Client: A tyrosine on one of my target's helices meets two phenylalanines and an arginine from my nanobody. The target is a Complex 1 LYR protein domain-containing protein from Chloropicon.

Target sequence: MASSTQVGHLFRQYMRAAQKFPDVNVREFLKRRGREEFRKHANETDGTKLKKIITEGEKSIAMIERTSLVYGIYAPKHPSVLMK

Starting nanobody: QVQLVESGGGLVQAGGSLRLSCAASGNLFDFNRVGWYRQTPGSQRELVATIVYMLGEVAGNTNYVDSVKGRFTISGDNAKNTVYLQMSSLKPEDTAVYYCNLFQVDAGRYVAYDYWGQGTQVTVSS

Consultant: That is target Y71, numbering each chain sequentially rather than by an antibody scheme. Every structure and binding outcome here is computed, not measured. Each variant carries one binder substitution and is compared with the template, the best design so far.

Client: What affinity change is expected for A to L at position 112?

Consultant: A predicted decrease. This CDR3 alanine rests on target Y74, whereas leucine meets target V70 instead. Binder A107 gains a backbone hydrogen bond to target R66, but that apparently doesn't compensate.

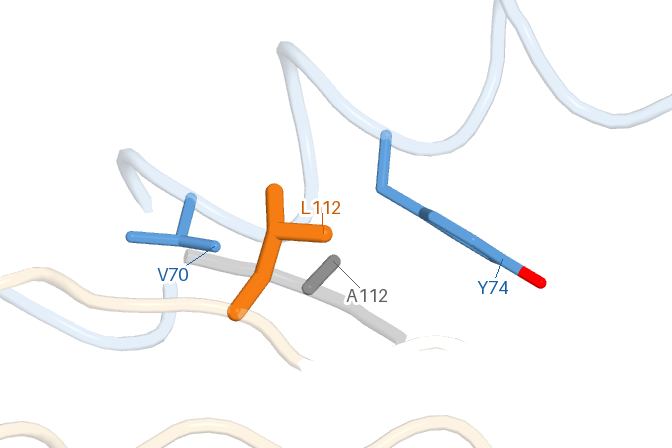
A to L at position 112 beside target V70 and Y74, with the old side chain gray, the new one orange and target residues blue. Each close-up shows one of several predicted models, with close polar atoms joined by dashes; the text follows the consensus of the predictions, so the two can differ.

Client: Imagine only V to A at position 105. How would affinity compare?

Consultant: It is predicted to be lower. This CDR3 valine spans target T67 and V70, while alanine keeps only V70. The missing methyl groups probably leave a gap against the helix.

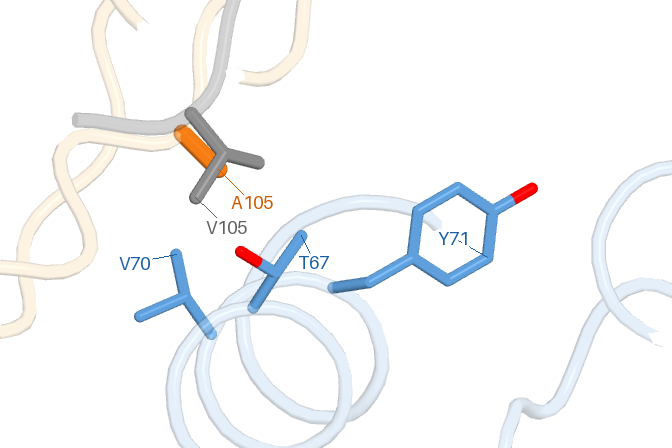
V to A at position 105, with target T67, V70 and Y71.

Client: Where does Y to R at position 113 land?

Consultant: Far below the template in the predictions. Neither side chain holds a steady target contact, yet the pose shifts. Binder F31 leaves target F21 and T67, and binder D30 leaves target M63, while CDR2 picks up contacts. The tyrosine may support CDR3's shape.

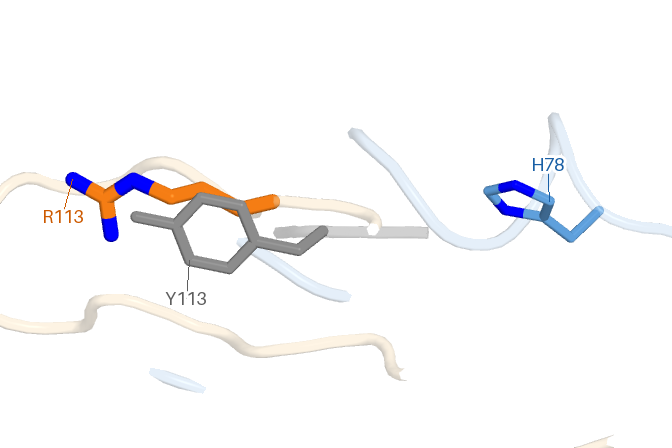
Y to R at position 113, near target H78.

Client: I might order V to I at position 111. Is it better or worse?

Consultant: Neither; predicted binding is about the same. Both residues only graze target V70, so the extra carbon seems to have little to do.

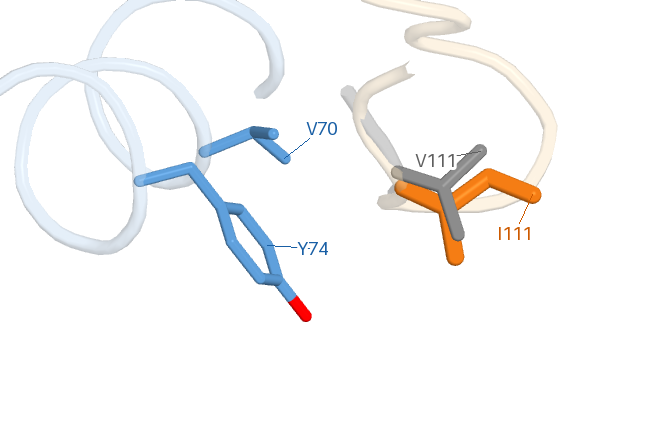
V to I at position 111, with target V70 and Y74.

Client: If built, would Y to S at position 113 beat the template?

Consultant: Probably not; it is predicted to fall far short. The complex no longer settles into a reliable pose. With both a long charged residue and a small polar one faring badly, I infer a structural role for the tyrosine ring.

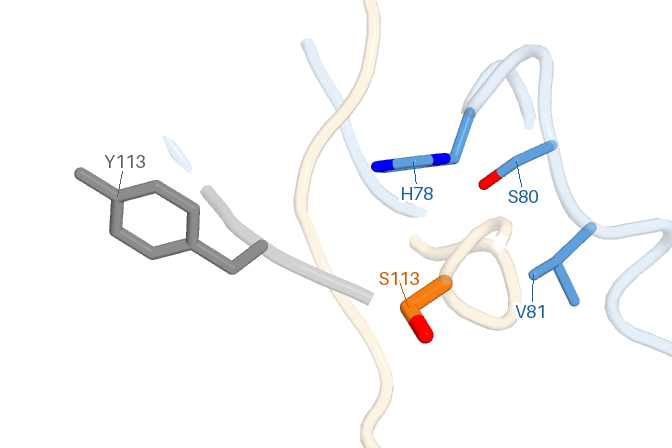
Y to S at position 113, laid onto the earlier pose near target H78, S80 and V81.

Client: What change do you expect from A to S at position 112?

Consultant: None to speak of in predicted affinity. Serine, close to alanine in size, keeps the contact with target Y74. Nearby, binder F103 trades target Y71 for P76, and binder A107 reaches target M63.

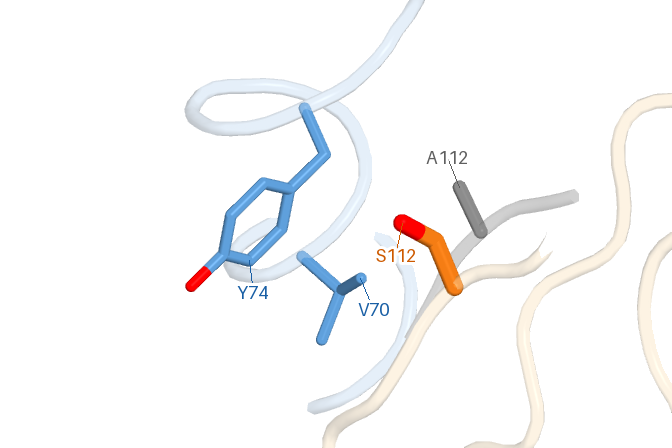
A to S at position 112, with target V70 and Y74.

Client: Suppose the only difference is L to F at position 55?

Consultant: Predicted affinity is higher. Leucine in this CDR2 position touches target R33 and M63. Phenylalanine keeps both and adds target L30, S60 and I64, while binder F31 gains target V26. The flat, nonpolar ring seems to fill a largely hydrophobic pocket between helices. This becomes the template.

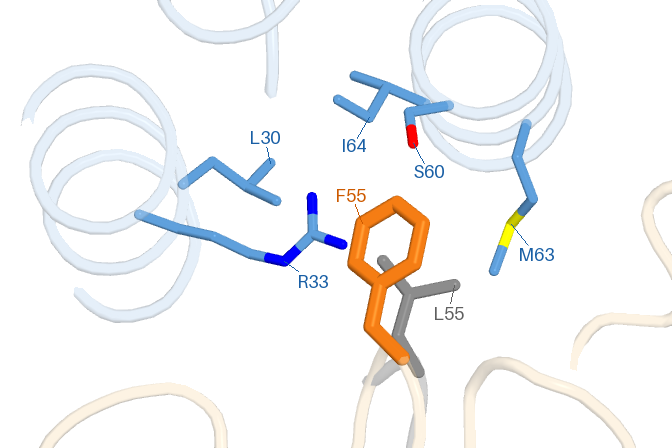
L to F at position 55, among target L30, R33, S60, M63 and I64.

Client: Where does A to I at position 59 fall?

Consultant: Far below the template, as modelled. Isoleucine still touches target F29, but the pose moves. Binder E57 loses F29, binder M54 loses target I64, and framework N61 loses its backbone hydrogen bond to target N25. There is probably too little room for a branched side chain.

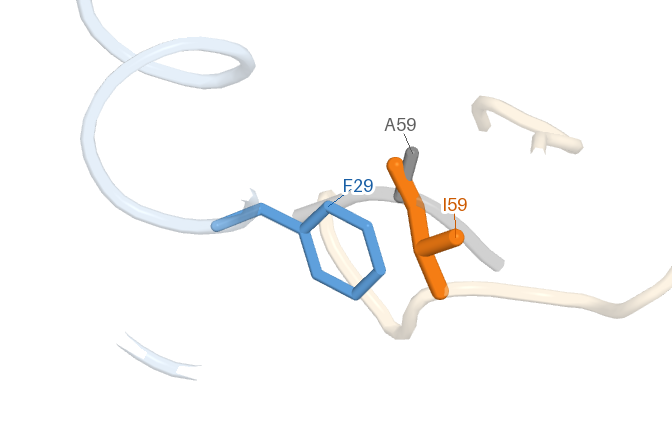
A to I at position 59, against target F29.

Client: Would ordering F to W at position 55 get me better or worse binding?

Consultant: Worse; predicted binding drops. Tryptophan retains target L30, R33, S60 and I64, but both it and binder M54 lose target M63. The double ring may be too bulky to seat as phenylalanine does.

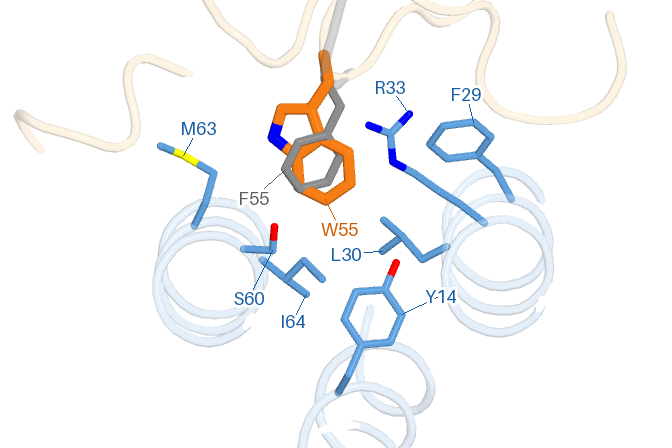
F to W at position 55, with target L30, R33, S60, M63 and I64.

Client: Would D to S at position 114 outdo the template?

Consultant: Probably not; they are predicted to be even. Neither residue steadily touches the target, so the charge looks dispensable. Binder F31 lets go of target V26 at no evident cost.

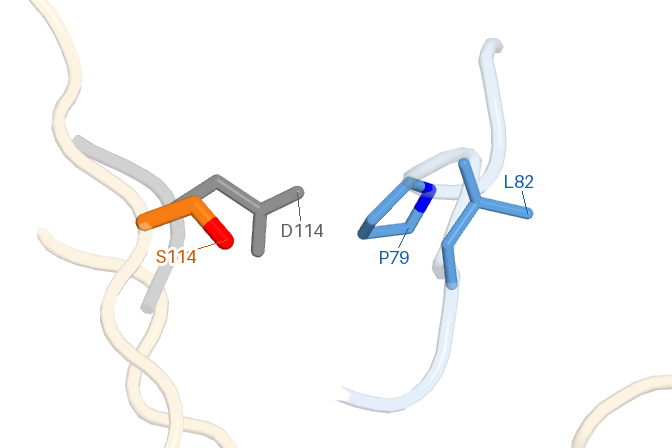
D to S at position 114, near target P79 and L82.

Client: What is the expected effect of A to Q at position 107?

Consultant: No real change in predicted affinity. Alanine lies against target R66; glutamine adds a hydrogen bond to it and reaches target M63. However, binder Y110 loses its own hydrogen bond to R66 and binder M54 loses M63, so this looks like an exchange of partners.

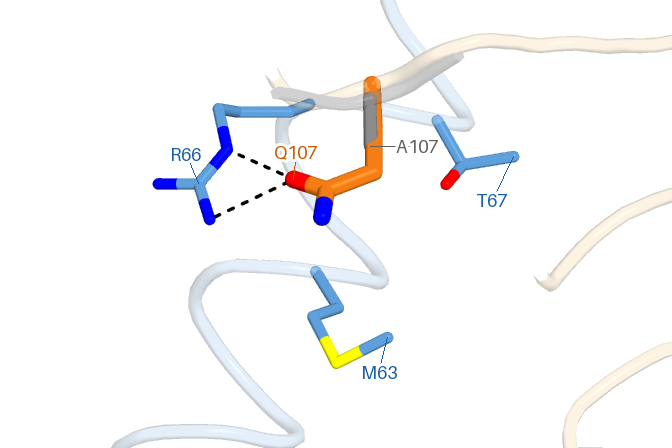
A to Q at position 107, with target M63, R66 and T67.

Client: Picture F to Y at position 55. How does that compare?

Consultant: Its computed affinity is lower. The hydroxyl forms a hydrogen bond with target S60, but the ring gives up target L30 and I64, and binder M54 loses target M63 and I64. Satisfying the polar group apparently costs more in hydrophobic packing than it returns.

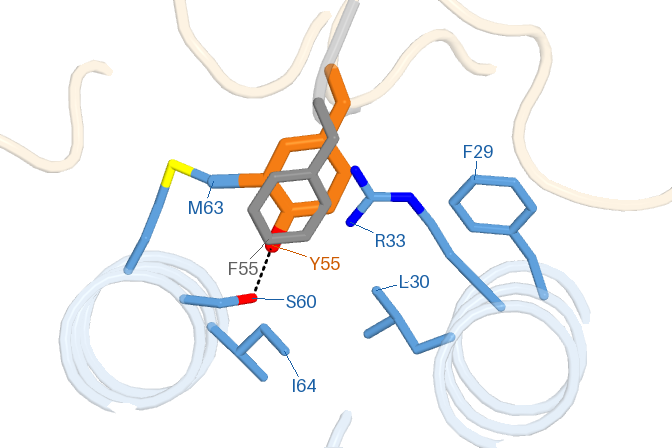
F to Y at position 55, with target L30, R33, S60, M63 and I64.

Client: Where does G to D at position 108 stand?

Consultant: On par in the predictions. Glycine only brushes target R66, whereas aspartate forms a salt bridge with it. Binder F103 gains target P76, but binder Y110 loses its hydrogen bond to R66. Again, the arginine may simply be switching partners.

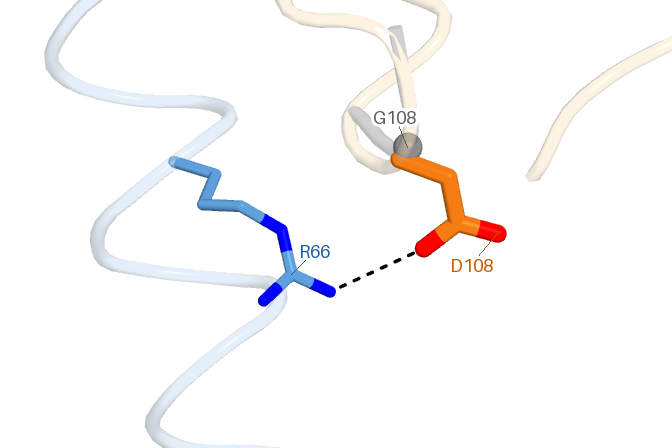
G to D at position 108, beside target R66.

Client: Is F to G at position 103 a better or worse order?

Consultant: Worse, by prediction. This CDR3 ring nestles against target Y71, Y74 and A75, while glycine hardly reaches Y74. Binder F31 also loses target V26. Removing the side chain presumably leaves that aromatic patch uncovered.

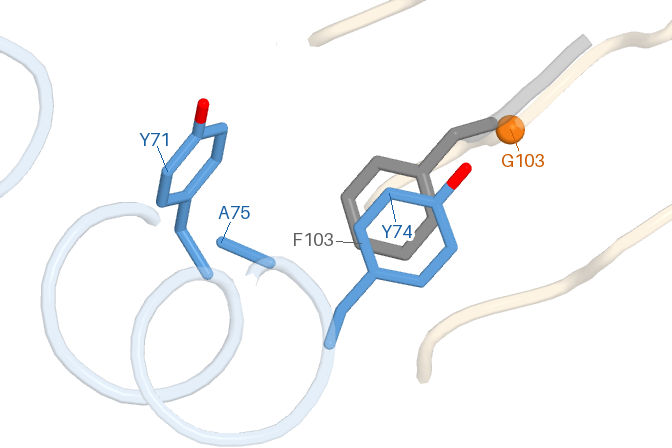
F to G at position 103, with target Y71, Y74 and A75.

Client: Would F to W at position 103 beat the template?

Consultant: Most likely yes, according to the predictions. Tryptophan keeps target Y71, Y74 and A75 and extends to P76. This patch seems to have room for a broader ring. The substitution joins F55 in the template.

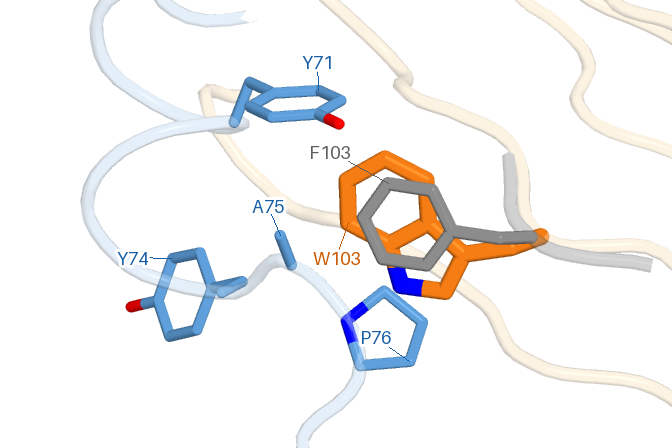
F to W at position 103, with target Y71, Y74, A75 and P76.

Client: What should I expect from N to K at position 32?

Consultant: An increase in predicted affinity, so K32 is carried forward too. Neither residue at this CDR1 position steadily touches the target, and the contacts don't explain the gain.

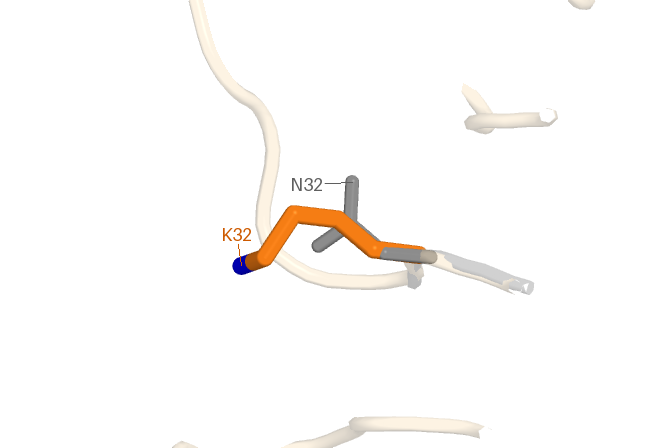
N to K at position 32, with no target residue close enough to draw.

Client: Imagine V to T at position 58. How would its affinity compare?

Consultant: It is predicted to be far lower. Valine skims target F29, while threonine has no lasting contact. Binder M54 moves from target M63 and I64 to V26 and F29, binder D30 loses M63, and binder R33 gains target P76. Threonine resembles valine in shape, so its polarity may be unsettling CDR2.

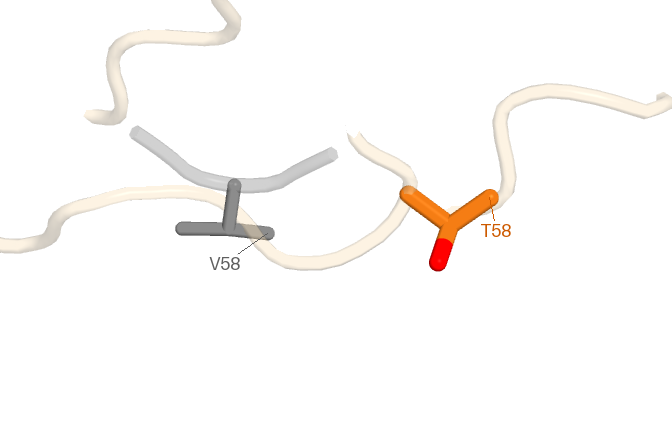
V to T at position 58, with the old binder laid onto the new pose and no target residue close enough to draw.

Client: And where does V to I at position 58 land?

Consultant: Level with the template, as computed. Isoleucine skims target F29 just as valine does, though binder N61 loses its backbone hydrogen bond to target N25. That fits the idea that this position needs to stay nonpolar.

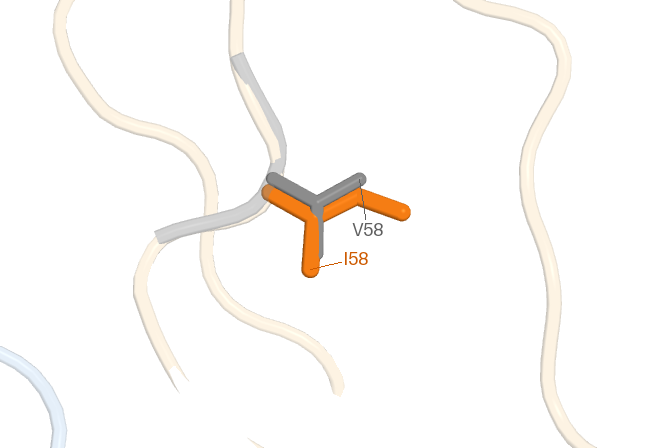
V to I at position 58, with no target residue close enough to draw.

Client: If I order A to R at position 112, is binding better or worse?

Consultant: Neither; the prediction is about the same. In this template alanine only just reaches target V70 and Y74, and arginine lies against Y74. Size alone therefore seems not to explain leucine's earlier result; staying beside Y74 may matter more.

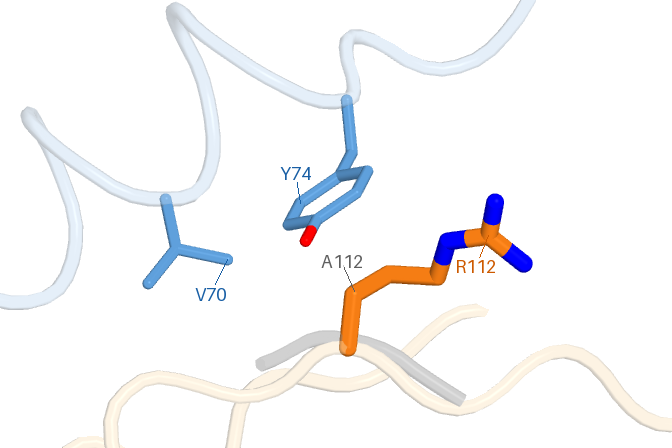
A to R at position 112, with target V70 and Y74.

Client: Which design is best overall?

Consultant: The one combining N to K at position 32, L to F at position 55 and F to W at position 103. It has a confidently modelled interface and is predicted to bind far better than the start.

Final sequence: QVQLVESGGGLVQAGGSLRLSCAASGNLFDFKRVGWYRQTPGSQRELVATIVYMFGEVAGNTNYVDSVKGRFTISGDNAKNTVYLQMSSLKPEDTAVYYCNLWQVDAGRYVAYDYWGQGTQVTVSS

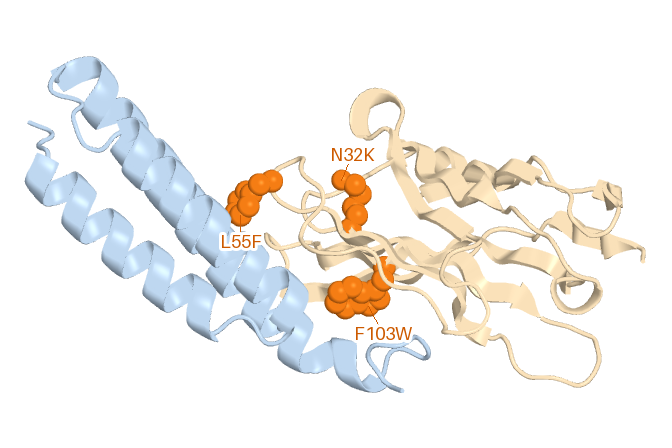
The final complex, target pale blue and binder pale orange, with side chains that differ from the start as orange spheres.

Client: So what does this target want from a binder?

Consultant: The predictions favor nonpolar side chains sized to each patch. Binder position 55 does best with phenylalanine, sharing the pocket around target L30, M63 and I64 with binder M54. Position 103 favors tryptophan over target Y71, Y74 and A75, and position 105 favors valine over alanine against target T67 and V70. Binder F31 and Y110 add aromatic packing, though neither is varied here.

They also favor residues with little or no direct contact: tyrosine at binder position 113, valine or isoleucine at 58, and lysine at 32. New polar bonds to target R66 bring no predicted gain. The choices to avoid are tyrosine or tryptophan at 55, threonine at 58, isoleucine in place of the small alanine at 59, leucine at 112, arginine or serine at 113, and trimming the side chains at 103 or 105.